Researcher: Which surface of the target does this binder cover?

Modeller: A helical stretch and neighbouring loops on a phospholipase A2-like domain-containing protein from Bacillales. Structures and outcomes here are computed rather than measured, with each mutation's effect inferred from a predicted complex.

Researcher: The target sequence is: MRRQRKAAFCFPGGYRWCGPGCSGPGEPINDVDAICKEHDLCYRRTGDHCKCDQAFLERMQLKIDPTTVKGRHARTMYHYMRYQSLFTCGFRKM

The starting design, an 83-residue minibinder, is: MSKSDKFLDAFDSFLDNLEKIFLKNKPSEKDRKELRKEYHKVIYGEGAEEALKAFEKYKKSGKYKDEMEKVIKSVKIIIKLKQ

The predicted pose of the binder on its target:
Amino acid sequence: MRRQRKAAFCFPGGYRWCGPGCSGPGEPINDVDAICKEHDLCYRRTGDHCKCDQAFLERMQLKIDPTTVKGRHARTMYHYMRYQSLFTCGFRKM
Amino acid sequence: MSKSDKFLDAFDSFLDNLEKIFLKNKPSEKDRKELRKEYHKVIYGEGAEEALKAFEKYKKSGKYKDEMEKVIKSVKIIIKLKQ
């Protein structure tokens, strides 16, 4: 059974899909936000949180760039998901 | 750096050092549950000051030393930038 969404916290910078409980509406503002949207849809479609988190990490890692604002945002979102995946993928891989 | 960029950098450091506590220090099941609860207080933006008090108790008891000091530093920055 899907839980009701809690109050959204979208990461600063205009993101519509990135952040806890942050799931639109509207088009993603950039490719980083699009990766967040794909992750939200993955949760909704499959329910396999570990796989969805791993796919997010692979895609977001490619966007990390310390020389751009968007690239630093990608780094933060990458770390956010790294921490979350500790709980969704379990510790057996750790 | 903009205020938004400074906030996200502090949040990045917070997340990185919490992850290190889990990977390097292998916290007990009790501590993992508590740290996850306090983490949620910081990321949802309500209860960050209470989370800070909890993290400072860990520091005072000598647990997770260098990582916990960095977690505390980051949370203080996050709280200040939200004002």
């Amino acid at each position: 059974m899907r839980r009701q969404r809690k109050a959204a916290f979208c990461f600063p910078g205009g993101y519509r899909w990135c952040g806890p409980g942050c799931s639109g509406p509207g088009e993603p503002i950039n490719d980083v936000d699009a990766i967040c949207k794909e992750h939200d849809l993955c949760y909704r479609r499959t329910g396999d949180h570990c796989k969805c988190d791993q796919a997010f990490l692979e895609r977001m890692q490619l966007k990390i760039d310390p020389t751009t604002v968007k690239g630093r945002h990608a780094r933060t979102m990458y770390h956010y998901m790294r921490y979350q995946s500790l709980f969704t993928c379990g510790f057996r891989k750790m | 750096m903009s205020k938004s960029d400074k906030f996200l950098d502090a949040f990045d450091s917070f997340l990185d050092n919490l992850e290190k506590i889990f990977l390097k220090n292998k916290p007990s099941e009790k501590d993992r549950k508590e740290l996850r609860k306090e983490y949620h207080k910081v990321i949802y933006g309500e209860g960050a000051e209470e989370a800070l008090k909890a993290f400072e108790k860990y520091k005072k008891s000598g647990k997770y030393k260098d990582e916990m000091e960095k977690v505390i530093k980051s949370v203080k920055i996050i709280i200040k930038l939200k004002q």

Each candidate builds on, and is compared with, the best design so far, the reference. What about D12L? In the binder's first helix, Asp12 touches target Thr76, salt-bridges Arg75 and hydrogen-bonds to His79.

Modeller: Predicted affinity falls, and the binder cannot be placed reliably. Leucine cannot make those polar bonds, which may matter in this sequence.

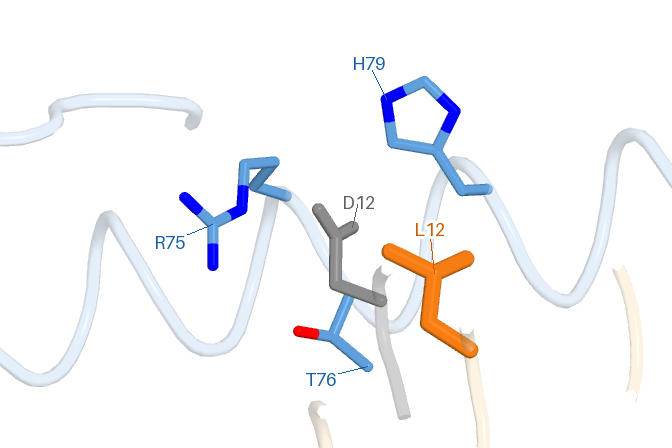
D12L beside target Arg75, Thr76 and His79, with the old side chain gray, the new one orange and target residues blue. In every panel, a dashed line is a polar contact in that particular model; some don't hold up in repeat predictions, and the text doesn't count them.

Researcher: And L15I, where leucine rests against target His79 and Tyr80?

Modeller: Predicted affinity falls. The pose is too uncertain to explain why, though isoleucine generally suits helices less well.

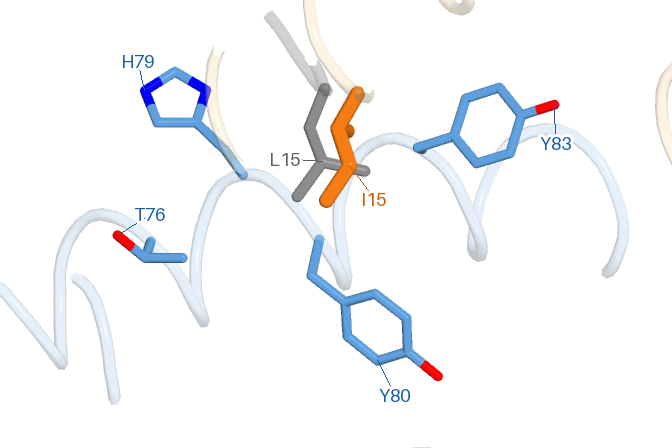
L15I near target His79, Tyr80 and Tyr83.

Researcher: What about L8Y+D12L? Binder Leu8 touches target Phe11, Pro12, His73 and Thr76, while Asp12 has its polar bonds.

Modeller: Predicted affinity rises sharply, making this the reference. Tyr8 keeps those contacts and adds a hydrogen bond to target Pro12's backbone; Leu12 lies against target Arg75 and His79. Since D12L alone is unfavorable, tyrosine probably supplies the anchor, though the two may cooperate.

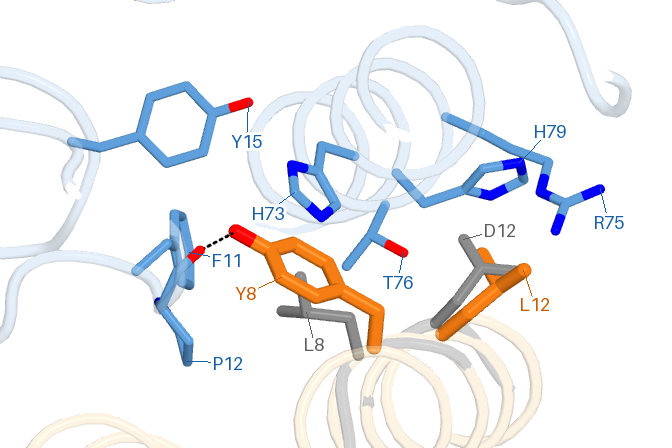
L8Y+D12L with target Phe11, Pro12, His73, Arg75 and His79.

Researcher: In the binder's second helix, Tyr44 touches target Ala7 and Pro20. What does Y44L do?

Modeller: Predicted affinity falls. Leucine reaches only Pro20, which binder Ile43 no longer touches. That thinner packing may outweigh contacts gained by the first helix.

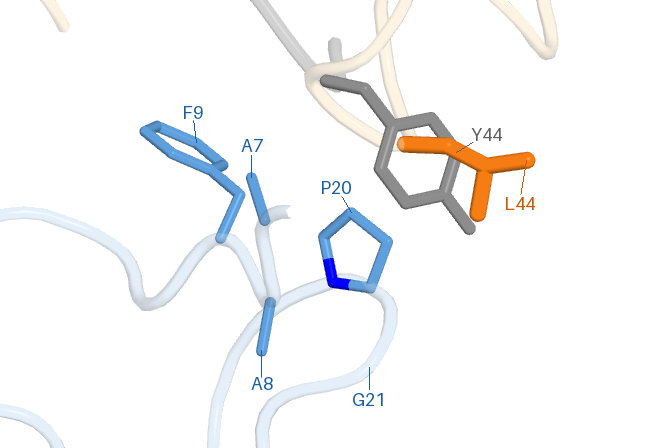
Y44L near target Ala7 and Pro20.

Researcher: And D5H, at a position with no lasting target contact?

Modeller: There is a large fall in predicted affinity, with no dependable pose. The contacts don't explain it.

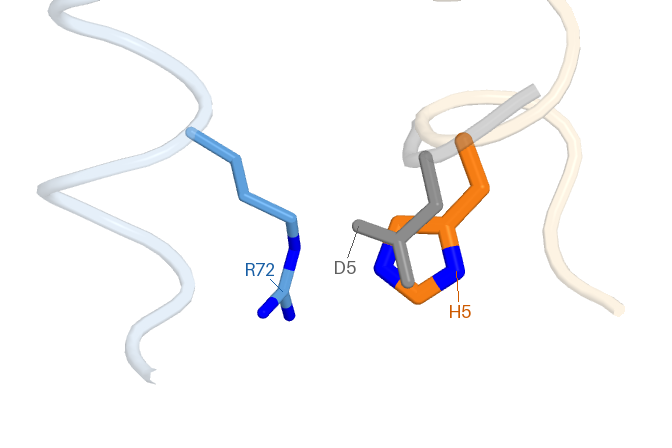
D5H beside target Arg72.

Researcher: How about Y8L+L15K? Tyr8 bonds to target Pro12, and Leu15 sits by target His79 and Tyr80.

Modeller: Predicted affinity falls steeply, and the placement becomes uncertain. Losing tyrosine's bond or putting a charge among aromatic rings could each contribute.

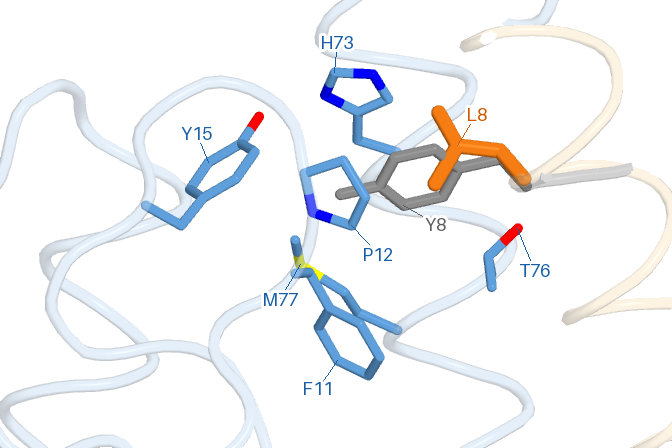
Y8L, with the variant laid onto the earlier design's pose, near target Phe11, Pro12 and His73.

Researcher: Y39G removes a second-helix ring that leans on target Tyr80 and Tyr83. What follows?

Modeller: A large rise in predicted affinity, and a new reference. Glycine makes no steady contact, but binder Phe7, Leu15 and Leu23 now reach target Phe11, Tyr83 and Leu86, respectively. Removing bulk seems to let the first helix settle closer.

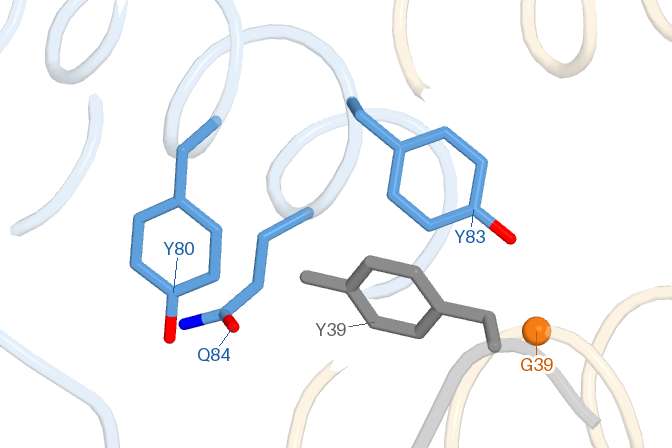
Y39G beside target Tyr80, Tyr83 and Gln84.

Researcher: What about R36F, where arginine lies against target Phe87?

Modeller: Predicted affinity falls a long way. Phe36 keeps that contact and adds packing and a backbone hydrogen bond with target Tyr83, but binder Leu23 leaves target Leu86. Perhaps the ring disturbs the first helix's fit.

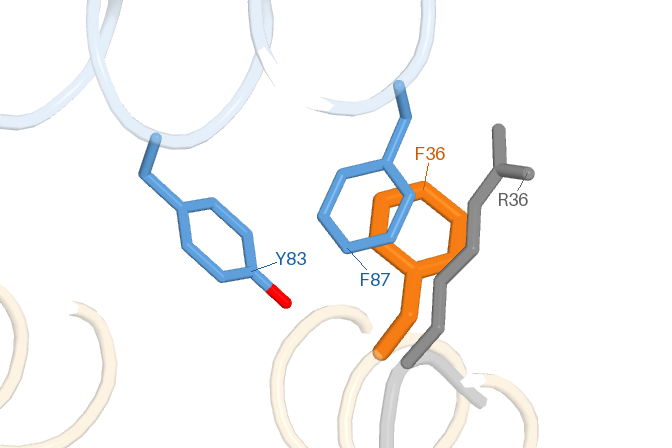
R36F with target Tyr83 and Phe87.

Researcher: And G39F+Y44F? Gly39 has no steady partner, and Tyr44 touches target Pro20.

Modeller: This candidate's predicted affinity falls. Phe44 keeps its partner and Phe39 meets target Tyr80 and Tyr83, but those rings lose contact with binder Phe11 and Leu15, respectively. That suggests crowding at position 39, although neither mutation is isolated.

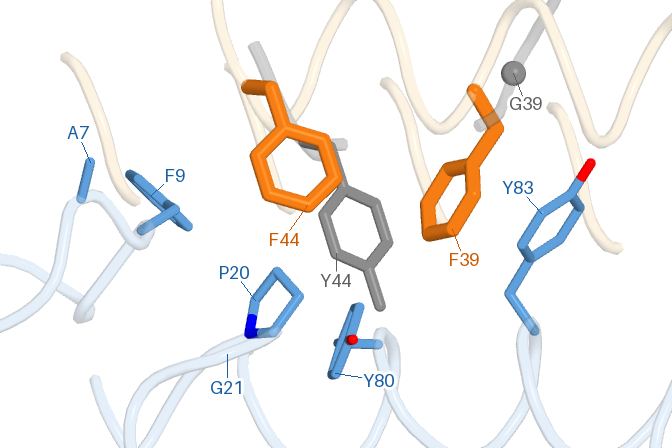
G39F+Y44F near target Pro20, Tyr80 and Tyr83.

Researcher: Binder Ser4 only grazes target Pro12, Gly13 and His73. How does S4E fare?

Modeller: Predicted affinity rises, and this becomes the reference. Glutamate packs against Pro12 and hydrogen-bonds to His73, so its longer reach probably secures this end of the helix.

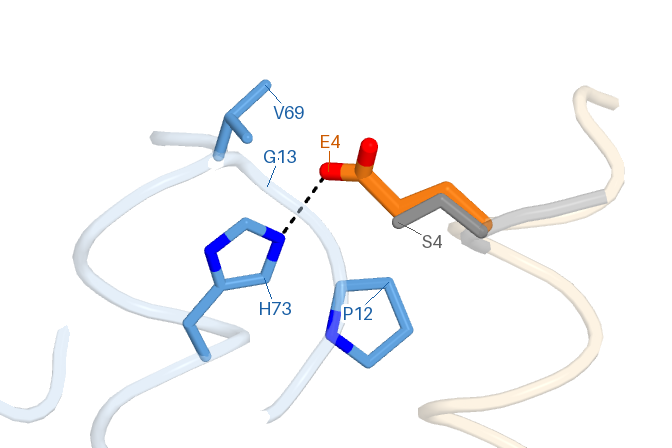
S4E beside target Pro12, Gly13 and His73.

Researcher: What does R36F do in this reference, where Arg36 still touches target Phe87?

Modeller: Again predicted affinity falls sharply. The same contacts with target Tyr83 appear, while binder Leu12 loses target Thr76. Both times, a local gain seems to cost packing elsewhere.

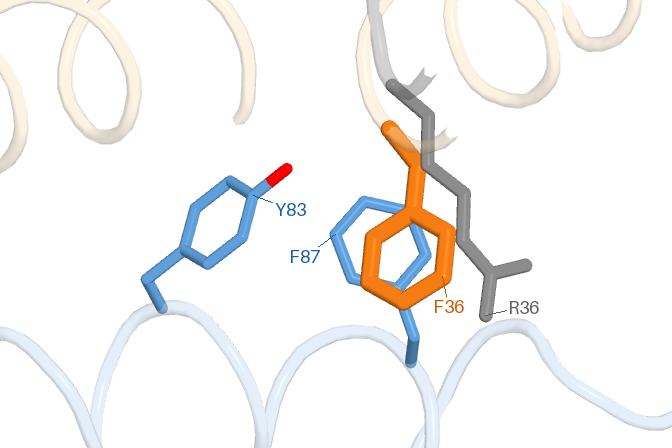
R36F next to target Tyr83 and Phe87.

Researcher: And F22G, where the ring rests on target Tyr83 and Phe87?

Modeller: Predicted affinity falls heavily. Glycine holds neither partner, and binder Glu4's hydrogen bond and Leu23's packing go too. The ring probably steadies the whole helix.

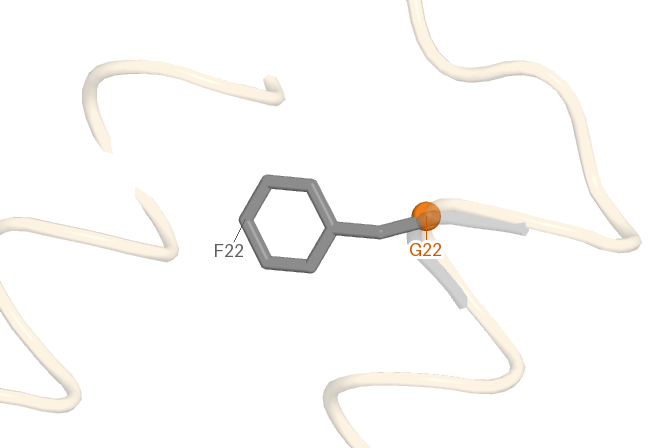
F22G, with the old binder laid onto the new pose and no target residue close enough to draw.

Researcher: Binder Leu12 lies across target Arg75, Thr76 and His79. What about L12N?

Modeller: The fall in predicted affinity is large. Asparagine hydrogen-bonds to Thr76 and His79 but leaves Arg75, while binder Glu4 and Tyr8 lose their bonds to target His73 and Thr76, respectively. With Tyr8 present, nonpolar packing seems to serve better here.

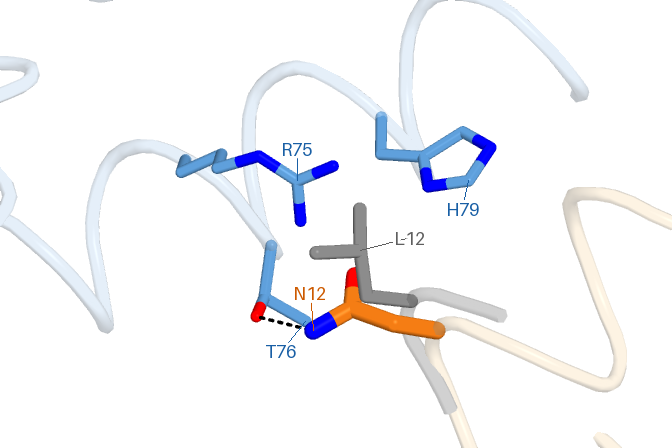
L12N with target Arg75, Thr76 and His79.

Researcher: How about E46Q, in a binder loop without steady target contact?

Modeller: Predicted affinity is essentially unchanged, so the reference stays. Glutamine just brushes target Lys6, probably too lightly to matter.

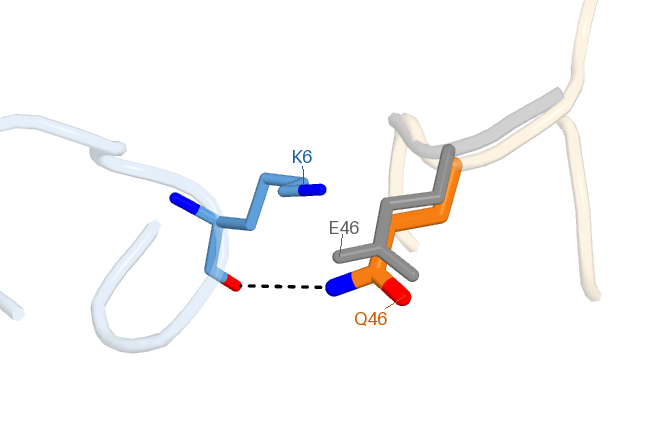
E46Q near target Lys6.

Researcher: And Y8W+L12Y? Tyr8 sits among target Phe11, Pro12, His73 and Thr76, and Leu12 spans target Arg75, Thr76 and His79.

Modeller: Predicted affinity falls steeply. Trp8 additionally reaches target Tyr15 and Met77 and bonds to His73, while Tyr12 keeps leucine's partners. However, binder Glu4 loses its His73 bond and Leu15 leaves target His79. Either larger ring might shift the helix.

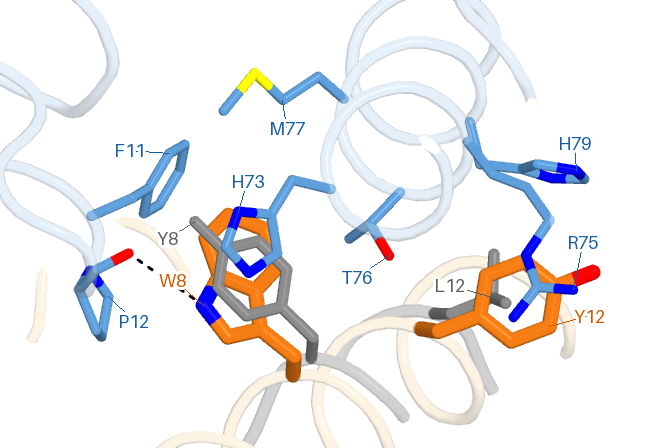
Y8W+L12Y among target Pro12, His73, Arg75, Met77 and His79.

Researcher: What does F22I do to that contact with target Tyr83 and Phe87?

Modeller: Predicted affinity falls, though less than with glycine. Isoleucine retains only Tyr83, suggesting that it cannot span both rings.

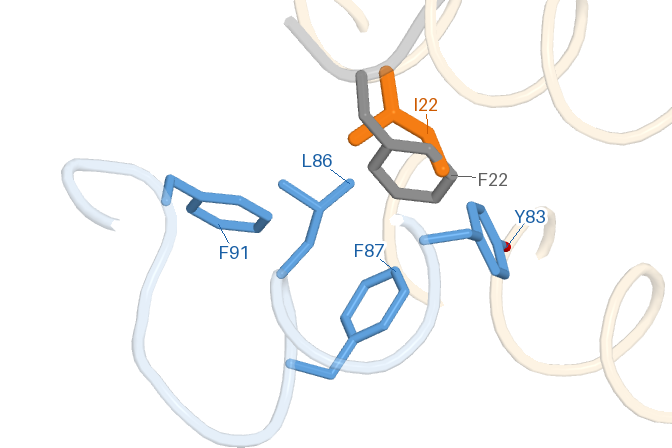
F22I beside target Tyr83, Leu86 and Phe87.

Researcher: And Y44R, replacing the tyrosine on target Pro20?

Modeller: Predicted affinity holds about level, and the reference is kept. Arginine only skims target Ala7, Phe9 and Pro20, so a ring here appears dispensable in this reference.

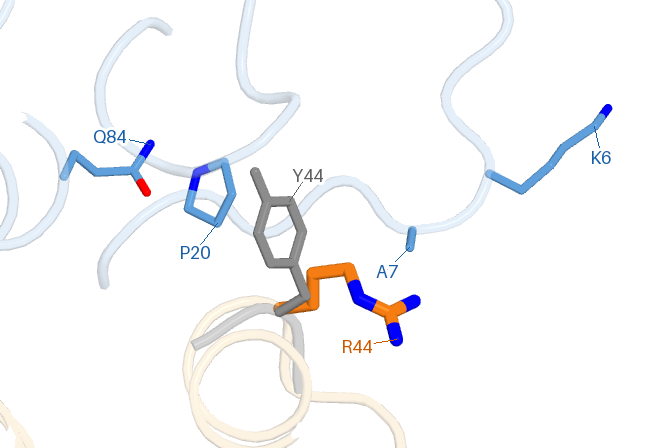
Y44R near target Lys6, Ala7 and Pro20.

Researcher: What about Y8N, where tyrosine both packs into the target and bonds to its Pro12 backbone?

Modeller: A steep fall in predicted affinity follows. Asparagine hardly reaches target Phe11, His73 and Thr76, and binder Phe7 loses target Phe11 and Pro12. Polarity without the ring's reach seems insufficient.

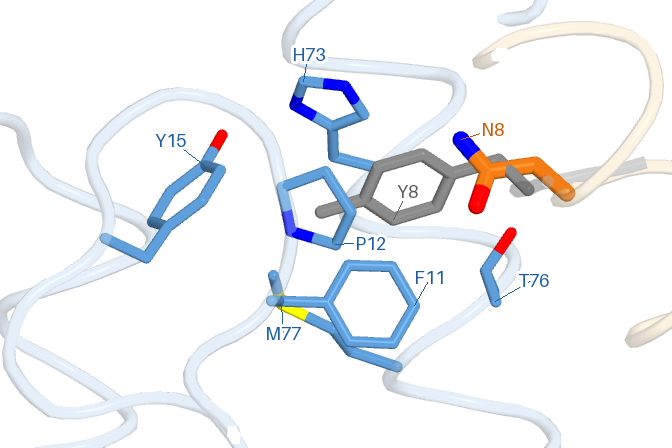
Y8N with target Phe11, Pro12, His73 and Thr76.

Researcher: And L18V+L23E, where the leucines touch target Tyr83 and Leu86, respectively?

Modeller: Predicted affinity falls greatly. Neither replacement keeps a steady contact, and binder Phe22 loses target Tyr83. Lost hydrophobic packing is the likely cause, but each mutation's share is unknown.

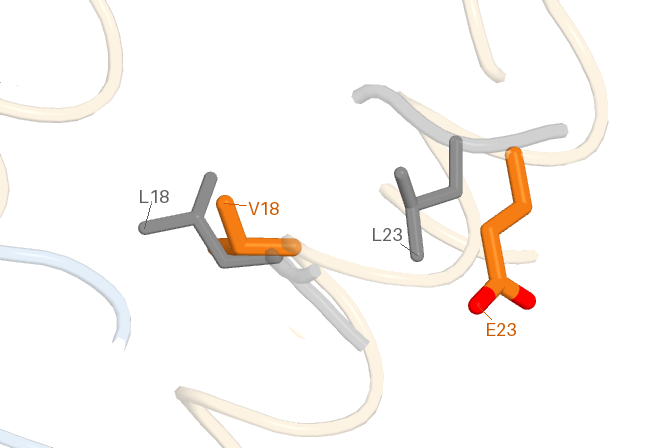
L18V+L23E, with the old binder laid onto the new pose and no target residue near enough to show.

Researcher: Which design is best overall?

Modeller: S4E+L8Y+D12L+Y39G, with a confidently modelled interface and predicted affinity far above the start. Its sequence is: MSKEDKFYDAFLSFLDNLEKIFLKNKPSEKDRKELRKEGHKVIYGEGAEEALKAFEKYKKSGKYKDEMEKVIKSVKIIIKLKQ

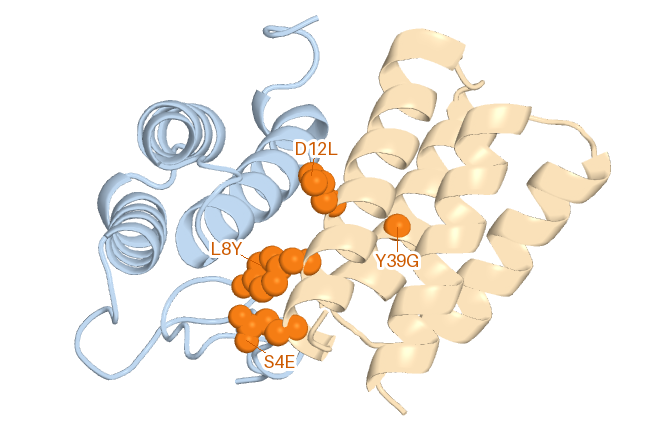
The final complex, with the target pale blue, the binder pale orange and side chains that differ from the start as orange spheres.

Researcher: So what does this target want from a binder?

Modeller: The predictions favor a closely seated first helix. At one end, they favor tyrosine at binder position 8, bonding to target Pro12's backbone, and glutamate at 4, reaching target His73. Leucine suits position 12 when Tyr8 accompanies it. Further along, binder leucines at 15, 18 and 23 and phenylalanine at 22 cover target Tyr80, Tyr83, Leu86 and Phe87. In the second helix, they favor glycine at 39 and arginine at 36, while 44 accepts tyrosine or arginine.

They disfavor rings at binder positions 36 and 39, smaller side chains at 8 and 22, histidine at 5, asparagine at 12, isoleucine at 15 and leucine at 44. An added contact appears to help only when the first helix keeps its fit.